# Designing a minibinder for a fructose PTS IIA component

The target was a fructose-subfamily IIA component from Sebaldella, part of the bacterial phosphotransferase system (PTS) for sugar uptake.

Target sequence: MLGIILASHGDLVYGLRDTYSMVAGDLPENIKIISLRRDSDADTFKKEFHELVNGFRDISGLVVLTDLEGGTPYNTACTYFYDPEFKTETEVISGVNFPMLLEALESSESGLNAAGAAENIMNTARESIKKAGAVLEEDDEF

Starting binder, 80 residues: SPPKEMNGAQRQILIFIRMKIRRFQKGESTRGGVKFLMRQVNNIADYLSEEEFEDLMSQLEKLLARAEAAEEAEDDDDDD

Predicted structure:
């Protein structure tokens, strides 16, 4: 089972949770949520993030979905991705949107490893972004 | 009774289901992935016509059978 962390500045990731709950109720327990709060700092965030990672049990991989490349949530997650002593396969993806959350849930249920999940999440993220006026009837991409 | 009118959240779930079905039809699917989609169809069932529900579930049942056959073949190939 994958461990999944949704990590953002502010309340973005809580908005994703709220949208999910409108249809399907609570997120499963393998999904953890963390935000960098307005009145908090990077060191506090890193400590909390570490505690979330250590709170996972028997995960085959870690997938972190973040808001902004290079922001504190992203950079904190990347310390795990680049750490040779962290043995859990880890993937970090920025630009989180609602279809990416759905894809992460599906990937966990499929038993994918972190790399396979990340590939599918990237594909779904790109396929889900539409500009008004696109061809609707025969959209083979979506 | 006629289906309830979808809001944006149910519509987004339906769009995701249809996209994943197409992707699974073109590639490999797993029992877990197909079962996840079946749960999502059930979560929005009140917002689907009987025809839409039956069509989605029929496609997912075919994908489930294919995934079960592929997993059975994989287990038979494993060495002790």
């Amino acid at each position: 089972m994958l461990g999944i962390i949704l990590a953002s500045h502010g309340d973005l990731v809580y908005g994703l949770r709220d949208t999910y709950s409108m249809v399907a109720g609570d997120l499963p327990e393998n999904i953890k949520i963390i935000s960098l709060r307005r009145d908090s700092d990077a060191d506090t965030f890193k400590k909390e993030f570490h505690e979330l990672v250590n709170g996972f049990r028997d995960i085959s991989g870690l997938v972190v979905l973040t808001d902004l490349e290079g922001g504190t949530p992203y950079n904190t997650a990347c310390t795990y991705f680049y750490d040779p002593e962290f043995k859990t396969e880890t993937e970090v993806i920025s630009g989180v949107n609602f279809p990416m959350l759905l894809e992460a849930l599906e990937s966990s249920e499929s038993g994918l490893n972190a790399a396979g999940a990340a590939e599918n999440i990237m594909n779904t993220a790109r396929e889900s972004i539409k500009k008004a006026g696109a061809v609707l009837e025969e959209d083979d991409e979506f | 009774s006629p289906p309830k009118e979808m809001n944006g959240a149910q519509r987004q779930i339906l769009i995701f289901i249809r996209m994943k079905i197409r992707r699974f039809q073109k590639g490999e699917s797993t029992r877990g992935g197909v079962k996840f989609l079946m749960r999502q169809v059930n979560n929005i069932a009140d917002y689907l016509s009987e025809e839409e529900f039956e069509d989605l579930m029929s496609q997912l049942e075919k994908l489930l059978a294919r995934a079960e056959a592929a997993e059975e073949a994989e287990d038979d190939d494993d060495d002790d």

The target's site was mostly helical, with a hydrophobic patch (Met22, Val23, Phe98, Leu102, Leu105) beside acidic Glu103, Glu106, Glu109 and Glu127. The binder faced it with its first two helices and their connecting loop.

Every structure here, and every gain, loss or tie, was computed rather than measured. All changes were made in the binder, and each design was built from and compared with the best so far, called the working design.

## 1. Position 23

Changing arginine 23 to lysine left predicted binding about the same, so the starting binder remained the working design. From helix 1, arginine had formed salt bridges with the target's Glu103 and Glu127 and a hydrogen bond to its Thr124. Lysine kept only the Glu127 bridge, suggesting that the rest was dispensable.

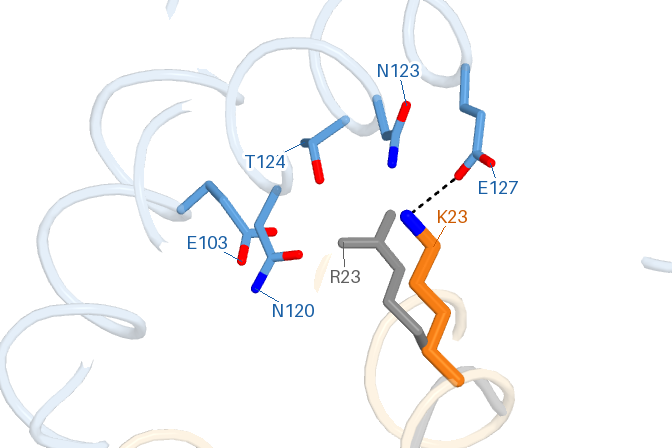
Arginine 23 to lysine near the target's Glu103, Thr124 and Glu127, with the old side chain gray, the new one orange and target residues blue. Only one of the repeated predictions is pictured each time, with dashes for its possible hydrogen bonds; some don't hold up in repeat predictions, and the text doesn't count them.

## 2. Position 16

Phenylalanine 16 to lysine was predicted to diminish binding sharply and was dropped. The ring, on helix 1, had rested against the target's Leu102 and Glu103. The variant could not be placed reliably; despite the nearby acids, a flexible, charged chain was probably a poor cover for leucine.

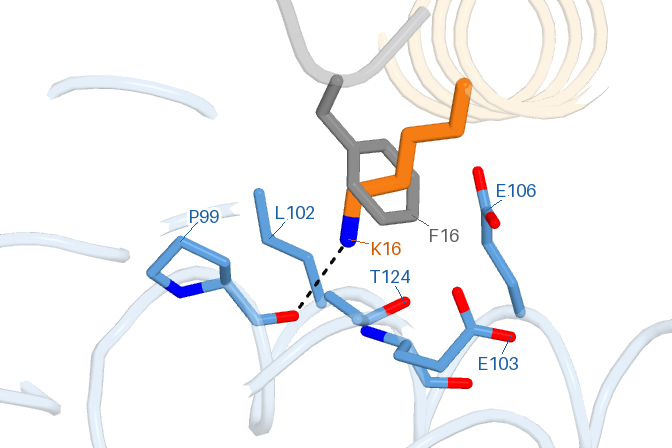
Phenylalanine 16 to lysine beside the target's Leu102 and Glu103.

## 3. Positions 10 and 36

Glutamine 10 to aspartate with phenylalanine 36 to arginine was far inferior by the score and was discarded. Glutamine had only grazed the target's Met22 and Val23, while phenylalanine, on helix 2, had lain against its Leu105, Glu106 and Glu109. No dependable pose emerged, and either new charge might have disturbed a hydrophobic contact.

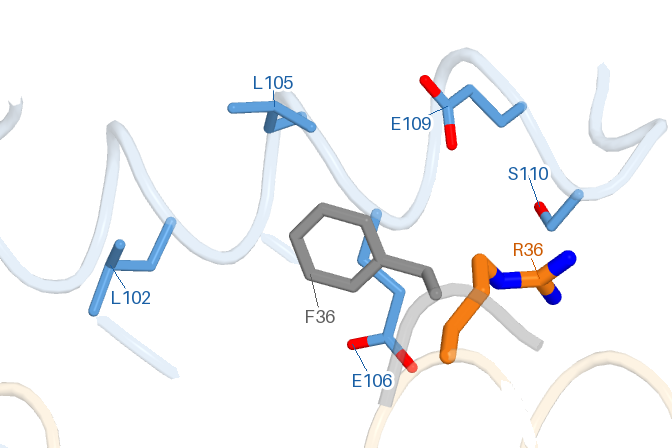
Phenylalanine 36 to arginine near the target's Leu105, Glu106 and Glu109.

## 4. Positions 12 and 20

Glutamine 12 to phenylalanine plus lysine 20 to phenylalanine greatly diminished predicted binding and was rejected. On helix 1, glutamine had contacted the target's Phe98, and lysine had paired with its Glu103 and Glu106. The variant's placement was uncertain. Lost charge pairing was a plausible cause, as was crowding by either ring.

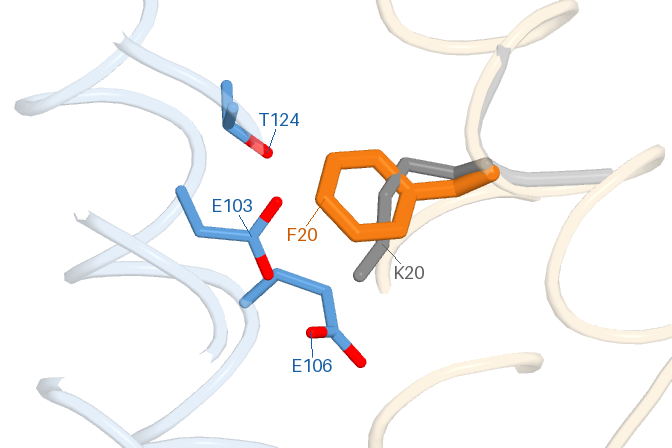
Lysine 20 to phenylalanine, overlaid on the earlier pose, near the target's Glu103 and Glu106.

## 5. Positions 16 and 22

Phenylalanine 16 to tyrosine and arginine 22 to lysine together scored level with the working design, which stayed. Tyrosine preserved the ring's packing, reached the target's Thr124 and hydrogen-bonded to its Glu103. Neither residue at binder position 22 made lasting contact.

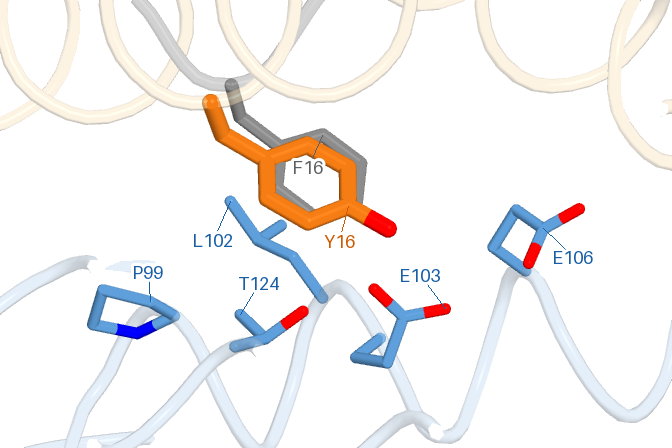
Phenylalanine 16 to tyrosine near the target's Leu102, Glu103 and Thr124.

## 6. Position 16

Alone, phenylalanine 16 to tyrosine was predicted to be neutral and was not kept. Its contacts matched those in design 5, so the change at binder position 22 had apparently masked nothing. The new hydrogen bond may merely have repaid the cost of taking the hydroxyl out of water.

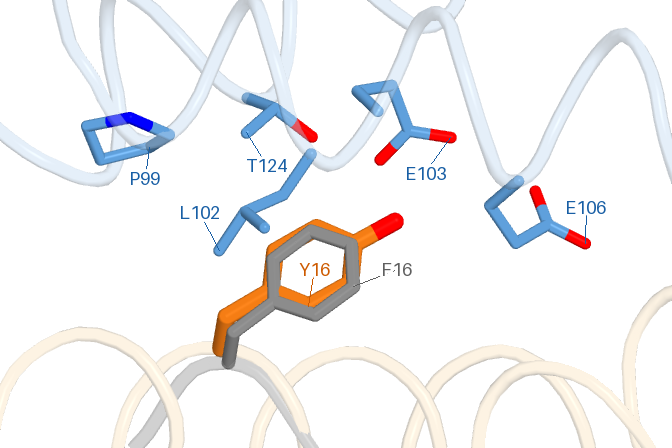
Phenylalanine 16 to tyrosine amid the target's Pro99, Leu102 and Glu103.

## 7. Position 13

Isoleucine 13 to valine was predicted to boost binding and gave the new working design. Isoleucine, on helix 1, had touched the target's Val23, Phe98 and Leu102; valine let go of Leu102. The contacts did not explain the gain, though a smaller hydrophobic group may have fitted more comfortably.

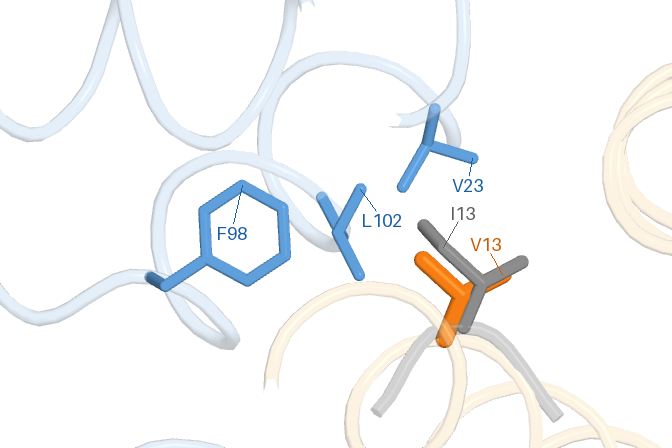
Isoleucine 13 to valine by the target's Val23, Phe98 and Leu102.

## 8. Position 23

Arginine 23 to tyrosine was inferior by the score and was set aside. The uncharged ring replaced none of arginine's bonds to the target's Glu103, Thr124 and Glu127. Elsewhere, binder Phe16 reached the target's Glu106, but binder Met19 left Glu127 and binder Gly33 lost its backbone hydrogen bond to Ser110. The cost may thus have extended beyond the missing charge.

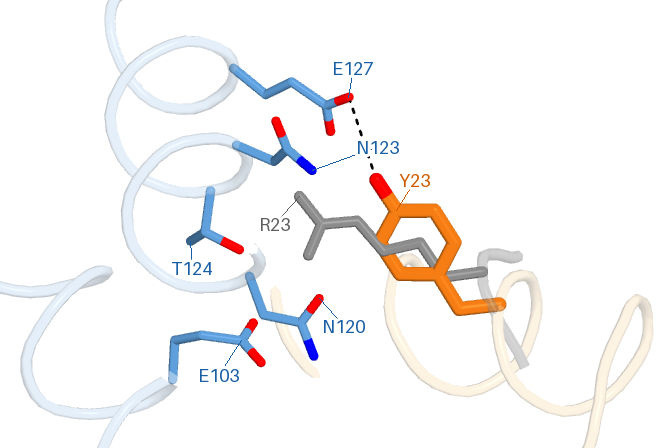
Arginine 23 to tyrosine near the target's Glu103, Thr124 and Glu127.

## 9. Positions 23 and 36

Arginine 23 to glutamine with phenylalanine 36 to tryptophan made little difference to predicted binding, and neither was retained. Glutamine gave up the salt bridges and only brushed the target's Asn120. Tryptophan kept phenylalanine's contacts and extended to the target's Leu102. A loss and a gain may have cancelled.

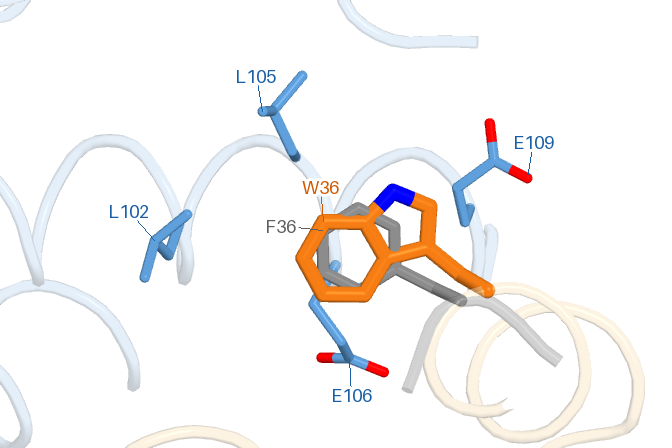
Phenylalanine 36 to tryptophan near the target's Leu102, Leu105 and Glu106.

## 10. Positions 13 and 20

Predicted binding fell steeply with valine 13 to alanine and lysine 20 to methionine, so the working design stood. No trustworthy complex was obtained. Alanine offered less surface for the target's Val23 and Phe98, and methionine had no charge for its Glu103 and Glu106. Either could have been responsible.

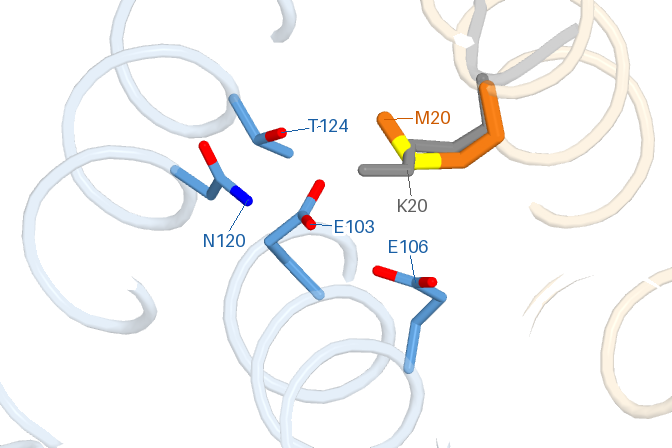
Lysine 20 to methionine, superimposed on the earlier pose, near the target's Glu103 and Glu106.

## 11. Position 7

Asparagine 7 to tryptophan tied by the score and was not adopted. This loop position had barely reached the target's Met22, and the large ring found no stable partner. Binder Gln10 settled against the target's Val23 without evident benefit.

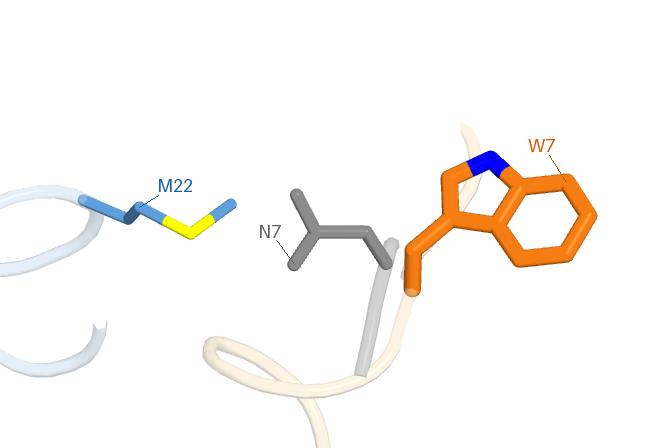
Asparagine 7 to tryptophan near the target's Met22.

## 12. Positions 16 and 24

Phenylalanine 16 to aspartate plus phenylalanine 24 to glutamine was far inferior by the score and was abandoned. The pose became unreliable. Binder Phe24 had only skimmed the target's Glu106, so the likelier cause was trading the ring over the target's Leu102 for an acid beside its Glu103, although the pairing left this unproven.

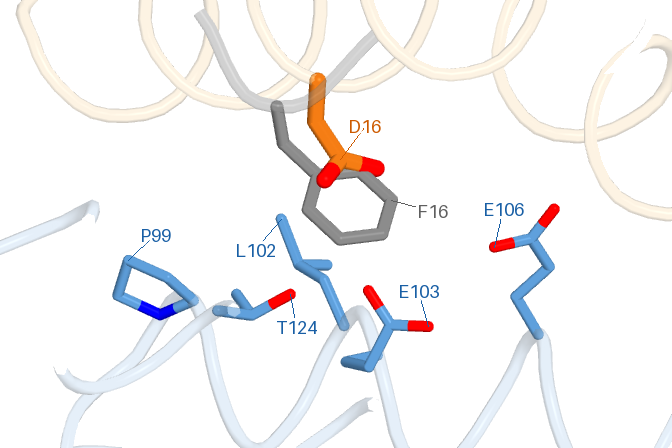
Phenylalanine 16 to aspartate near the target's Leu102, Glu103 and Glu106.

## 13. Positions 23 and 36

Arginine 23 to lysine with phenylalanine 36 to tryptophan was superior by the score, and both entered the working design. Lysine held the target's Glu127, while tryptophan and binder Val13 both gained contact with its Leu102. This differed from design 9 only in having lysine for glutamine, and lysine alone had been neutral in design 1. The broader ring therefore probably helped when a positive charge remained at binder position 23.

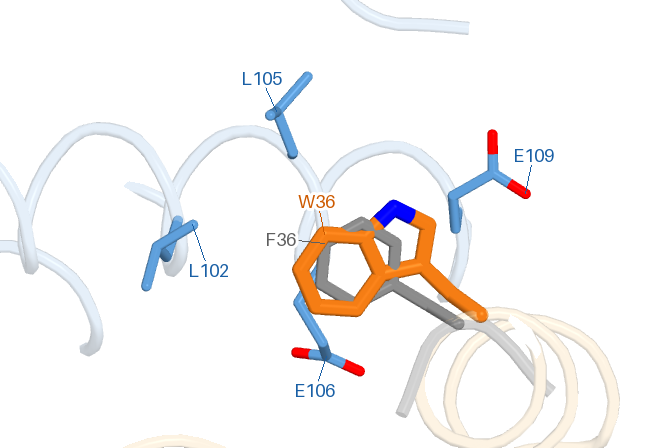
Phenylalanine 36 to tryptophan alongside the target's Leu102, Leu105 and Glu109.

## 14. Positions 16, 19 and 30

Phenylalanine 16 to glutamate, methionine 19 to glutamate and threonine 30 to isoleucine were together predicted to diminish binding severely, and none survived. The binder's position could not be resolved. The new acids might have repelled the target's Glu103 and Glu127, and isoleucine could not reproduce the loop threonine's side-chain hydrogen bonding near the target's Ser110.

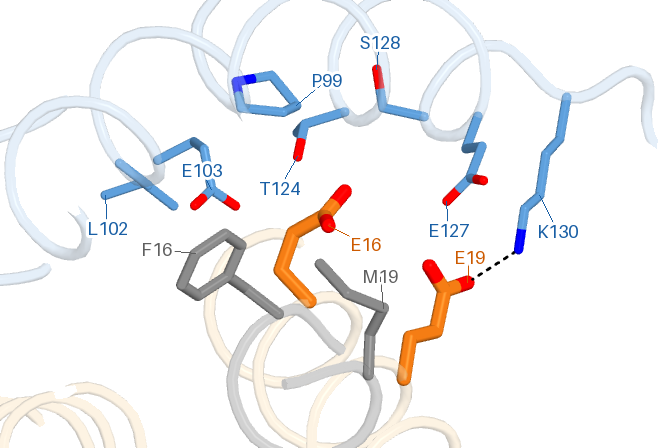
Phenylalanine 16 and methionine 19 to glutamate near the target's Leu102, Glu103 and Glu127.

## 15. Position 26

With lysine 26 to alanine, predicted binding was essentially unchanged, as was the working design. Neither side chain at this helix 1 position engaged the target steadily, which probably explained why the charge was expendable.

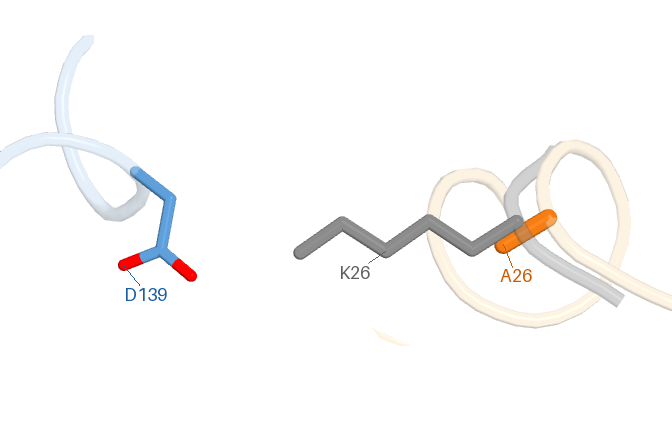
Lysine 26 to alanine, shown with the target's Asp139.

## 16. Positions 16, 33 and 74

Phenylalanine 16 to histidine, glycine 33 to serine and glutamate 74 to alanine together boosted predicted binding and were all carried forward. Histidine kept a ring against the target's Leu102 and Glu103 and hydrogen-bonded to its Glu106. Serine, on helix 2, also bonded to Glu106, replacing glycine's backbone bond to the target's Ser110. Binder position 74, on helix 3, made no persistent contact.

Elsewhere, binder Gln12 reached the target's Pro99, while binder Val13 left Phe98 and binder Lys23 lost its bridge to Glu127. Satisfying the target's Glu106 may have outweighed these losses, but no single change could be credited.

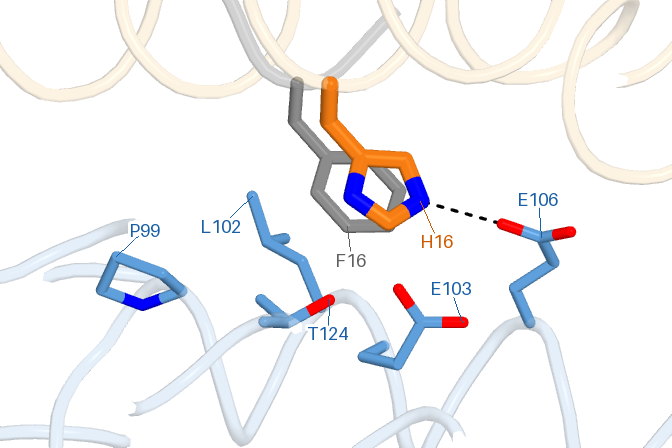
Phenylalanine 16 to histidine near the target's Leu102, Glu103 and Glu106.

## 17. Position 11

Arginine 11 to methionine scored much like the working design and was left out. Although on helix 1, this position had no consistent target partner before or after.

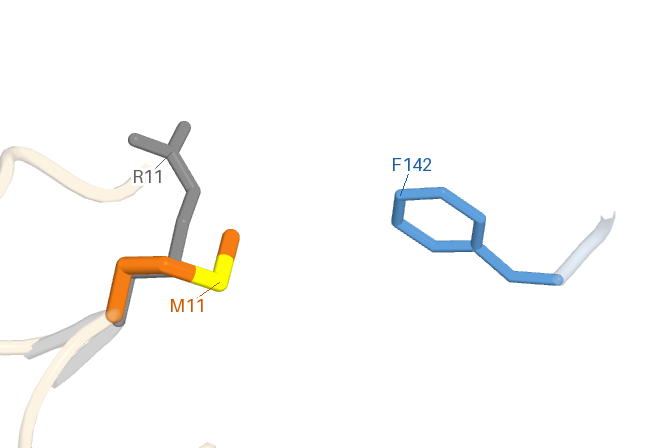
Arginine 11 to methionine, shown with the target's Phe142.

## 18. Positions 12, 33 and 39

Glutamine 12 to leucine, serine 33 to lysine and arginine 39 to serine made a design far inferior by the score, and it was not pursued. The original residues had respectively packed against the target's Phe98 and Pro99, hydrogen-bonded to its Glu106 and formed a salt bridge with its Glu109. Without a credible pose, crowding by lysine and the lost bridge remained only possibilities.

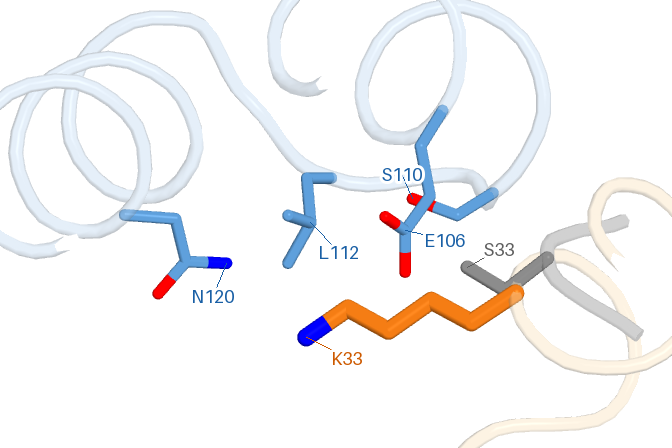
Serine 33 to lysine near the target's Glu106 and Ser110.

## What the predictions favor

Design 16 was the best overall, far superior to the start by the score, with a confidently predicted interface. It carried Val13, His16, Lys23, Ser33, Trp36 and Ala74.

Final sequence: SPPKEMNGAQRQVLIHIRMKIRKFQKGESTRGSVKWLMRQVNNIADYLSEEEFEDLMSQLEKLLARAEAAEEAADDDDDD

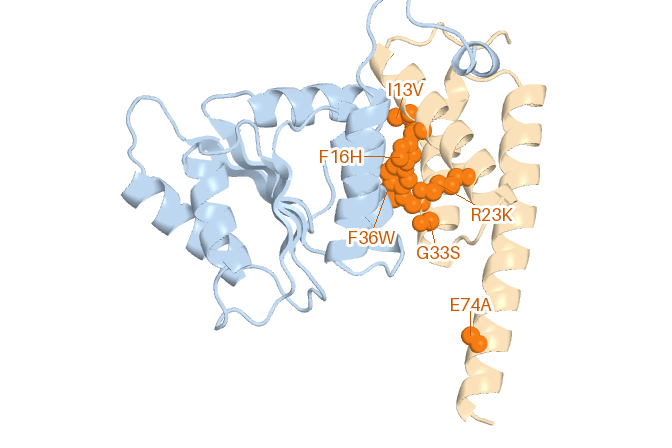
The final complex, with the target pale blue, the binder pale orange and side chains differing from the start as orange spheres.

The predictions favored covering the target's hydrophobic patch with a compact valine at binder position 13, a ring at 16 and a broad aromatic at 36, all meeting at the target's Leu102. Around them, the target's acids suited hydrogen-bond donors and positive charges: binder His16 and Ser33 for Glu106, Lys20 for Glu103 and Glu106, and Arg39 for Glu109. Binder Gln12 against the target's Phe98 and Thr30 against its Ser110 held the edges. Lysine or arginine seemed preferable at binder position 23, although its salt bridge did not persist.

The predictions argued against lysine or an acid at binder position 16, tyrosine at 23, arginine at 36 and hydrophobic replacements for Lys20. Only lysine at 16 and tyrosine at 23 were tested alone, so the other warnings were less certain.